Side-chain preferences of a nanobody modelled against toxin CcdB

The binder covers a patch of the bacterial toxin CcdB in which hydrophobic residues from strands and a short helix lie beside a polar loop rich in asparagine and glutamine. The effects described here have not been tested in the laboratory, and structures and outcomes alike are model-based predictions.

Target sequence: MRCNAPRANGRPSLRRTAPSPTSSPHLLTDQFDVYANVGQNKNIPYVVVVQSKIFDAAPRRVVIPLVRKSTQSPTPSRVTPELTVAGHSVILQPLETTSVPLAVLNKPAGTLKDQGQLIIDALEELFTRSFG

Starting nanobody: QVQLVETGGGLVQAGGSLRLSCAASGNISSIYALGWYRQAPGKQRELVAAIYDGGSTNYADSVQGRFTISRDNAKNAVYLQMNSLTPEDTAVYFCNAIKLLGNWPGSLDEYWGQGTQVTVSS

Numbering is sequential along each chain and follows no antibody scheme. The nanobody's CDR3 lies across the hydrophobic patch and the polar loop, with its E110 forming a salt bridge to target R60, while CDR1, CDR2 and the framework meet the target around L27, A103 and N106. All edits are to the binder, and each candidate is built on and compared with the current lead, initially the starting nanobody.

The first candidate carries W104->I in CDR3, where the tryptophan rests against target N37, V47, V100, V104 and L105. The edit is predicted to be strongly affinity-reducing and is dropped. Isoleucine touches target V38 and V104 and makes a backbone hydrogen bond to N37, but no longer reaches V47, V100 or L105. A small branched side chain probably cannot cover the surface that the indole spans.

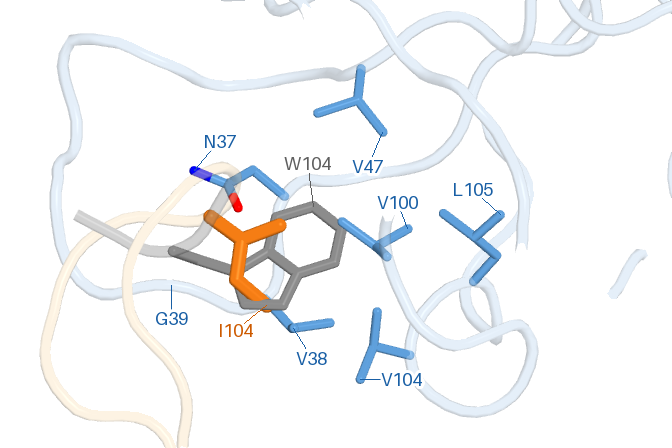
W104->I near target N37, V38, V47 and V104, with the old side chain gray, the new one orange and target residues blue. The close-ups each come from a single predicted structure, whose polar contacts are dashed; the text counts only contacts that most of the models share.

A33->V/P105->I alters a CDR1 alanine with no stable contact and a CDR3 proline lying on target I44, V47, P65 and T98. This variant looks like a better binder in the model and becomes the current lead. Binder V33 reaches target A103, and binder I105 settles against target V38, V47, V100 and V104, partly replacing W104 there. I105 also hydrogen-bonds through its backbone to target N37, plausibly using the amide hydrogen that proline lacks, and binder N103 gains backbone bonds to the polar loop. Either edit could account for the gain.

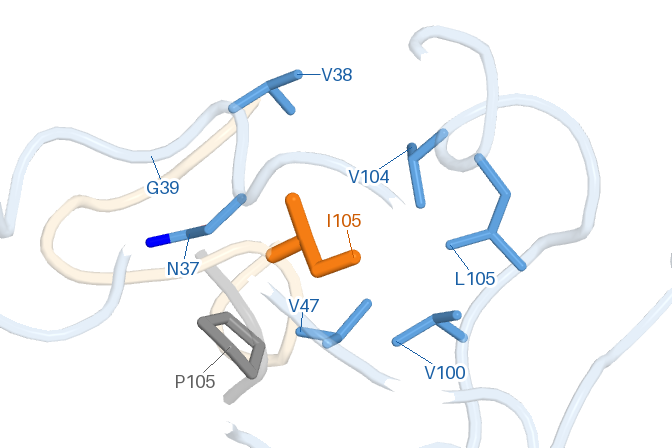
P105->I with target N37, V38, V47, V100 and V104.

L108->V shortens a CDR3 side chain that sits on target P101. The variant is predicted to bind more avidly than the current lead, and replaces it. Valine keeps the P101 contact, while binder W104 regains target N37, binder N103 rearranges its hydrogen bonds, and binder L100 loosens from target V38. The contacts offer no clear explanation, though a compact residue may let the loop seat more comfortably.

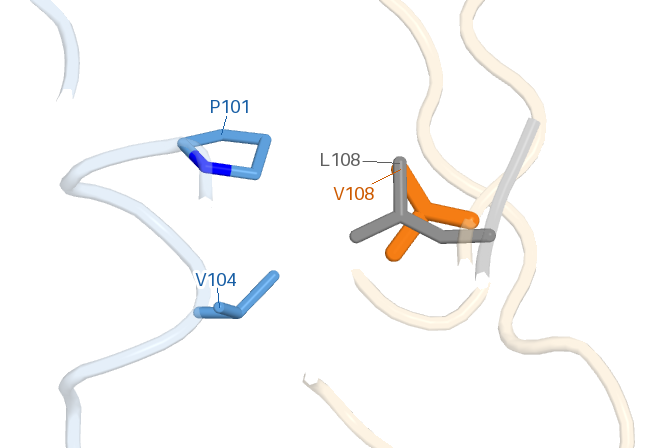
L108->V beside target P101 and V104.

In N58->V/N103->W, the CDR2 asparagine touches target L27, and the CDR3 asparagine lies against target Q40 with its backbone hydrogen-bonded to N37 and N41. With these edits applied, predicted binding is much reduced, and neither is kept. V58 still meets L27. W103 leans on target N41 and I44 and bonds to the main chain of Q40 and N41, but loses the bond to N37, from which binder W104 and I105 also lose their packing. The bulky ring may displace CDR3, although the valine could contribute too.

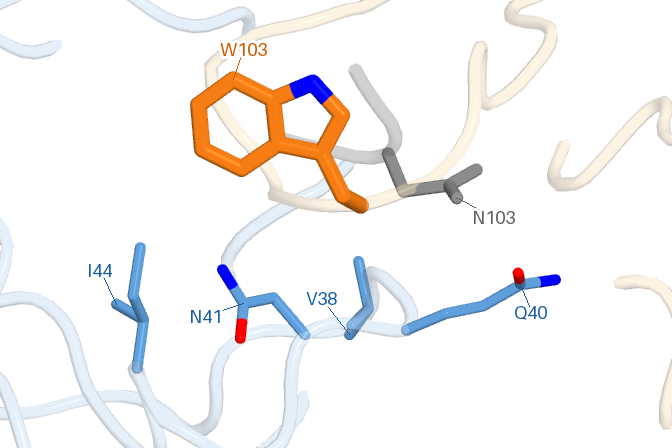
N103->W with target V38, Q40, N41 and I44.

Y52->A/T57->R changes two CDR2 residues: the tyrosine hydrogen-bonds to the backbone of target A103 and contacts N106, and the threonine only grazes target S24. This binder is expected to bind about as avidly as the current lead, which stays in place. Alanine loses the hydrogen bond and scarcely reaches N106, and arginine finds no lasting partner. The tyrosine thus appears less important than its contacts suggest, unless the two edits offset each other.

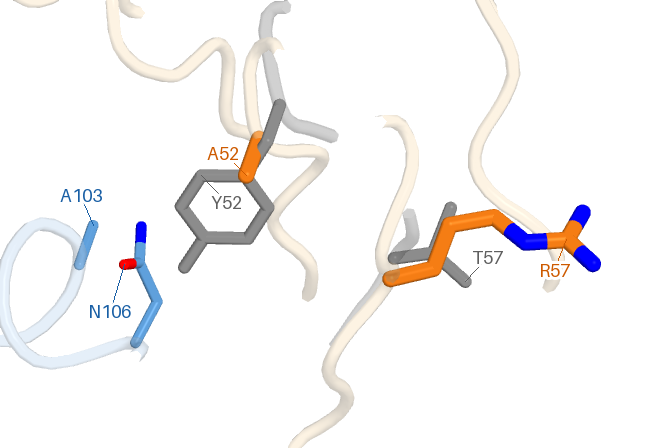
Y52->A/T57->R with target A103 and N106.

N103->L/I105->L replaces the asparagine bonded to the target's polar loop and the isoleucine resting on target N37, V47 and V104. The model estimates that the pair diminishes binding, so it is discarded. Both leucines keep backbone bonds to N37, and the one at 105 spreads onto target V38, V100 and L105. However, binder Y32 loses target V104 and binder W104 loses N37. Wider hydrophobic contact at one position may come at the expense of its neighbours.

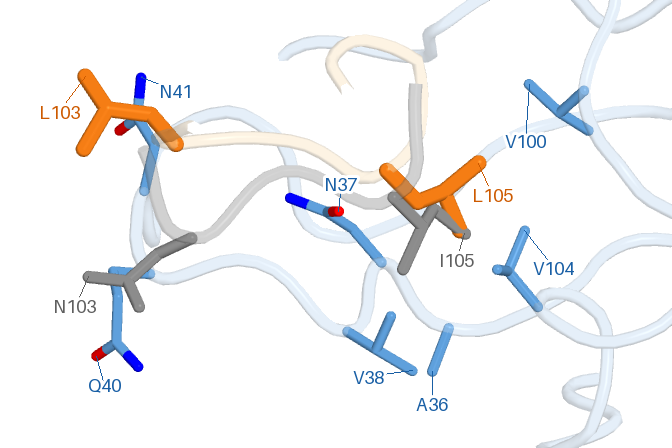
N103->L/I105->L with target N37, V38, Q40, N41, V100 and V104.

G102->L/N103->L pairs the same asparagine edit with a change to a glycine that only brushes target N41. The pair is predicted to be affinity-reducing, and the current lead is retained. Binder L102 gains no contact, while L103 keeps the backbone bonds to N37 and N41 and shifts from target Q40 to V38. Two greasy side chains probably suit this polar edge poorly, and losing glycine may also strain the turn.

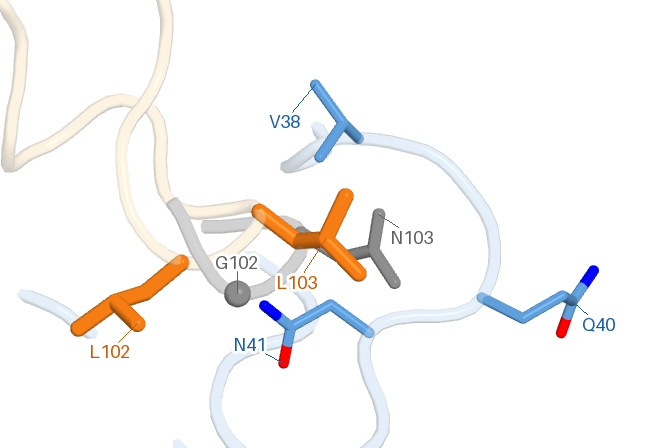
G102->L/N103->L with target V38, Q40 and N41.

L100->F enlarges a CDR3 leucine in marginal contact with target V38 and V104. In the model this variant looks like a far worse binder than the current lead, and it is set aside. Phenylalanine does press against V38, but binder N103 loses its bond to target N37 and its contact with Q40, pairing with the main chain of Q40 and N41 instead. The rigid ring seems to gain its contact by disturbing the turn that follows it.

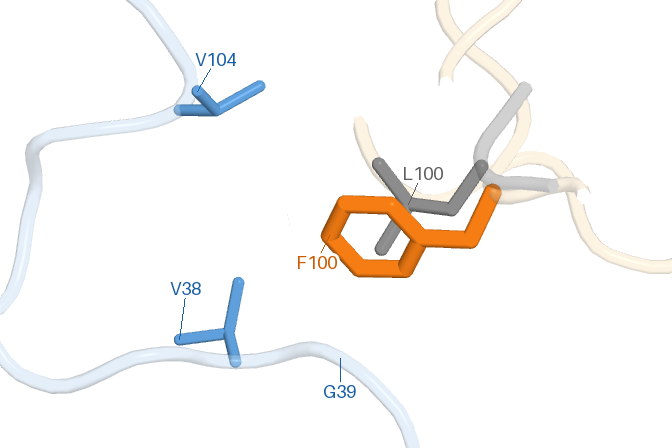
L100->F with target V38, G39 and V104.

V108->M lengthens the side chain on target P101. The variant is predicted to bind less avidly than the current lead, so valine stays. Methionine reaches target V100 as well as P101, but binder Y32 loses target V104 and binder N103 again rearranges its bonds. Since valine is favored over both leucine and methionine, the position appears to prefer a short, β-branched residue to a longer reach.

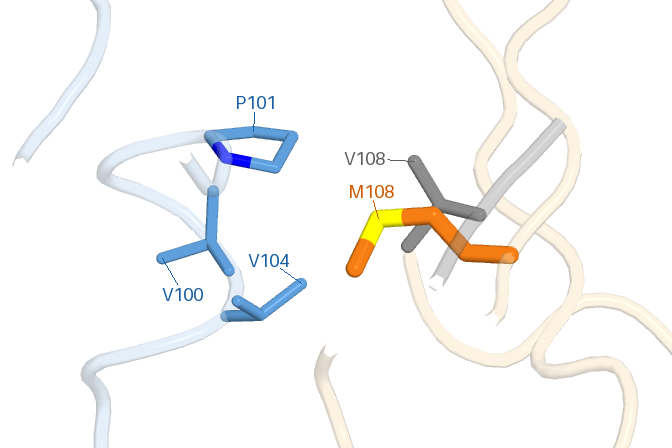
V108->M with target V100, P101 and V104.

In Y32->H/I105->Y, the CDR1 tyrosine touches target V38 and V104 and hydrogen-bonds to N106, while the isoleucine lies on target N37, V47 and V104. With both edits applied, modelled binding is weakened sharply, and they are not carried forward. Histidine retains only V38, and binder V33 loses target A103. Y105 keeps the isoleucine's contacts and adds target V38 and L105. A loosened CDR1 is a plausible cause, but crowding by the new tyrosine cannot be excluded.

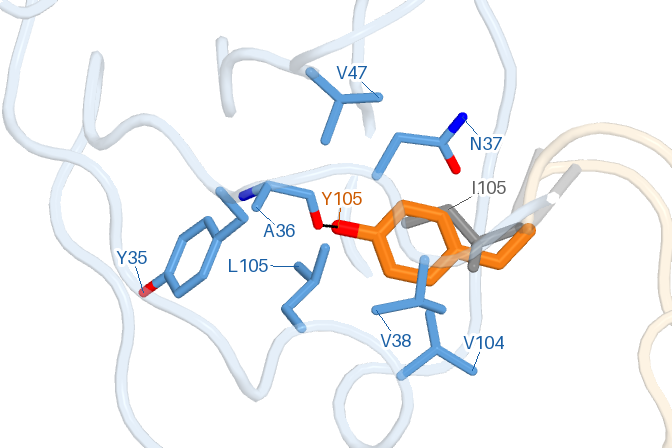
I105->Y with target N37, V38, V47, V104 and L105.

T57->K/N103->S alters the threonine near target S24 and the asparagine that meets target N37, Q40 and N41. This binder is expected to bind less avidly than the current lead and is not adopted. Lysine makes no persistent contact. Serine still bonds through its backbone to the polar loop, but binder W104 and I105 stop packing against N37, and binder Y32 leaves target V104. If the serine is responsible, being small and polar is not enough to hold the turn as asparagine does.

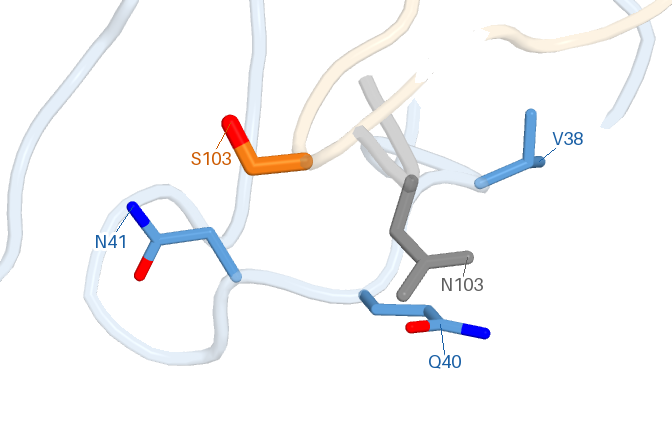
N103->S with target V38, Q40 and N41.

W104->F/I105->Y changes the tryptophan, now lying on target N37, I44, V47 and P65, and the adjacent isoleucine on target N37, V47 and V104. The model estimates that binding is greatly diminished, and the pair is rejected. Phenylalanine keeps only N37. Y105 moves onto target I44, V47, P65 and T98 and hydrogen-bonds to the backbone of E96, giving up N37 and V104. One ring has effectively taken the other's place, which probably leaves the isoleucine's site underfilled.

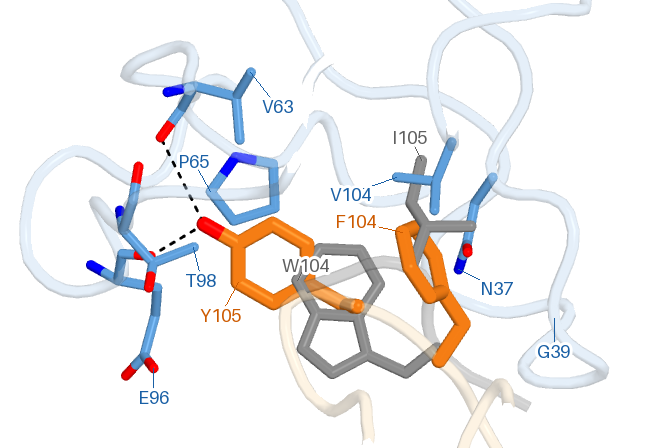
W104->F/I105->Y with target N37, P65, E96, T98 and V104.

G102->D/W104->Y edits the glycine beside target N41 and the tryptophan on target N37, I44, V47 and P65. The pair is predicted to be affinity-enhancing and becomes the current lead. D102 makes a backbone hydrogen bond to N41, tyrosine keeps I44, V47 and P65, and binder L100 returns to target V38. The smaller ring apparently suffices for this hydrophobic site, and aspartate may suit the polar edge, but their contributions cannot be separated.

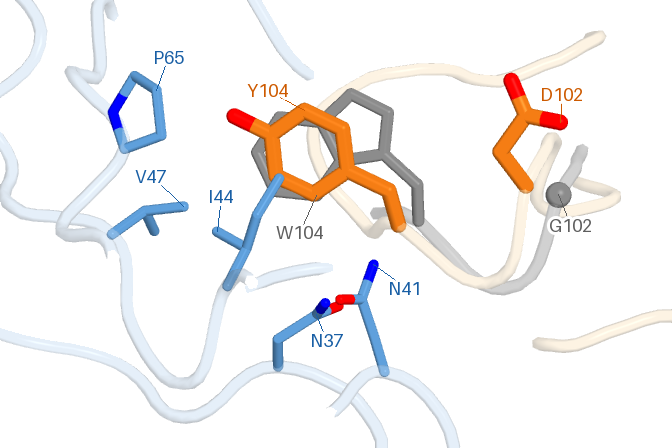
G102->D/W104->Y with target N37, N41, I44, V47 and P65.

Y59->N/D102->Q replaces a CDR2 tyrosine in slight contact with target L27 and the aspartate bonded to target N41. In the model the variant looks like neither a better nor a worse binder, so the current lead stands. N59 remains peripheral and Q102 keeps the bond to N41. That bond uses the binder's backbone, which may explain why the negative charge seems dispensable.

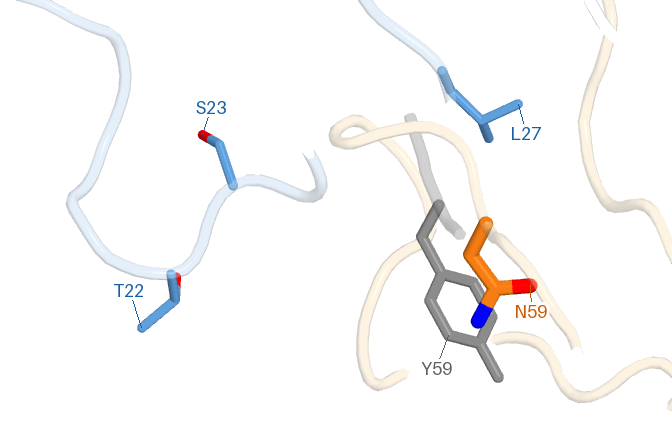
Y59->N with target T22, S23 and L27.

N103->D/S107->T changes the asparagine on target N37, Q40 and N41 and a CDR3 serine with no regular contact. The variant is predicted to bind far less avidly than the current lead and is dropped. D103 keeps just a main-chain bond with N41, and T107 remains free of the target. A second carboxylate next to binder D102 may unsettle the turn, though threonine could also alter the loop's shape.

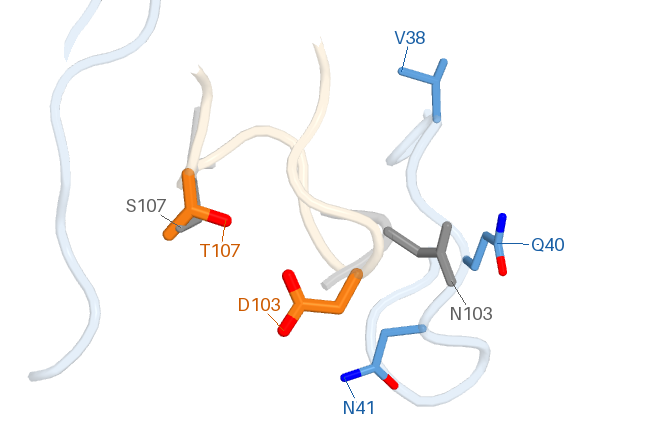
N103->D/S107->T with target V38, Q40 and N41.

The best design overall carries A33->V/G102->D/W104->Y/P105->I/L108->V. It is predicted to bind far better than the starting nanobody, with a confidently modelled interface.

Final sequence: QVQLVETGGGLVQAGGSLRLSCAASGNISSIYVLGWYRQAPGKQRELVAAIYDGGSTNYADSVQGRFTISRDNAKNAVYLQMNSLTPEDTAVYFCNAIKLLDNYIGSVDEYWGQGTQVTVSS

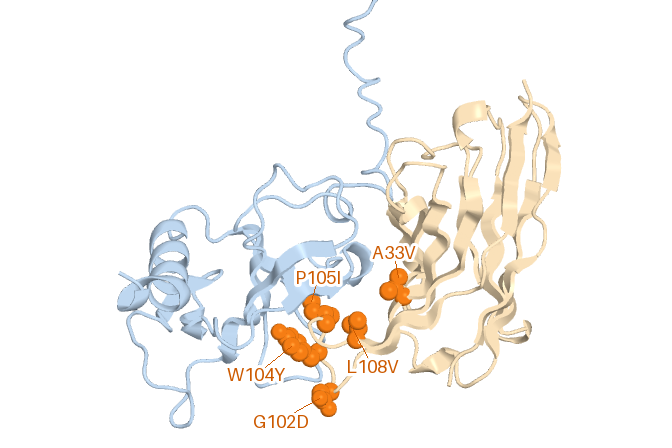
The whole final complex, with the target pale blue, the binder pale orange and the side chains that differ from the start as orange spheres.

Against this target, the predictions favor an interface carried mainly by CDR3. They place an aromatic residue, here tyrosine, at binder 104 over target I44, V47 and P65, isoleucine at binder 105 against target N37, V47 and V104, and a compact valine at binder 108 on target P101. Along the target's N37 to N41 loop they favor backbone hydrogen bonds from a polar turn, with aspartate or glutamine at binder 102 and asparagine at 103. Every candidate replacing that asparagine fares worse, although each carries a second edit. Binder Y32 and V33 provide support around target A103, V104 and N106, while CDR2 positions 52, 57 and 59 appear more tolerant. The I98 contacts and the E110 salt bridge persist but are never varied. The predictions disfavor phenylalanine at binder 100, longer chains at 108 and isoleucine at 104, as well as the combinations that put leucine at 102 or tyrosine at 105. Added bulk often makes new contacts here while disturbing those of neighbouring residues.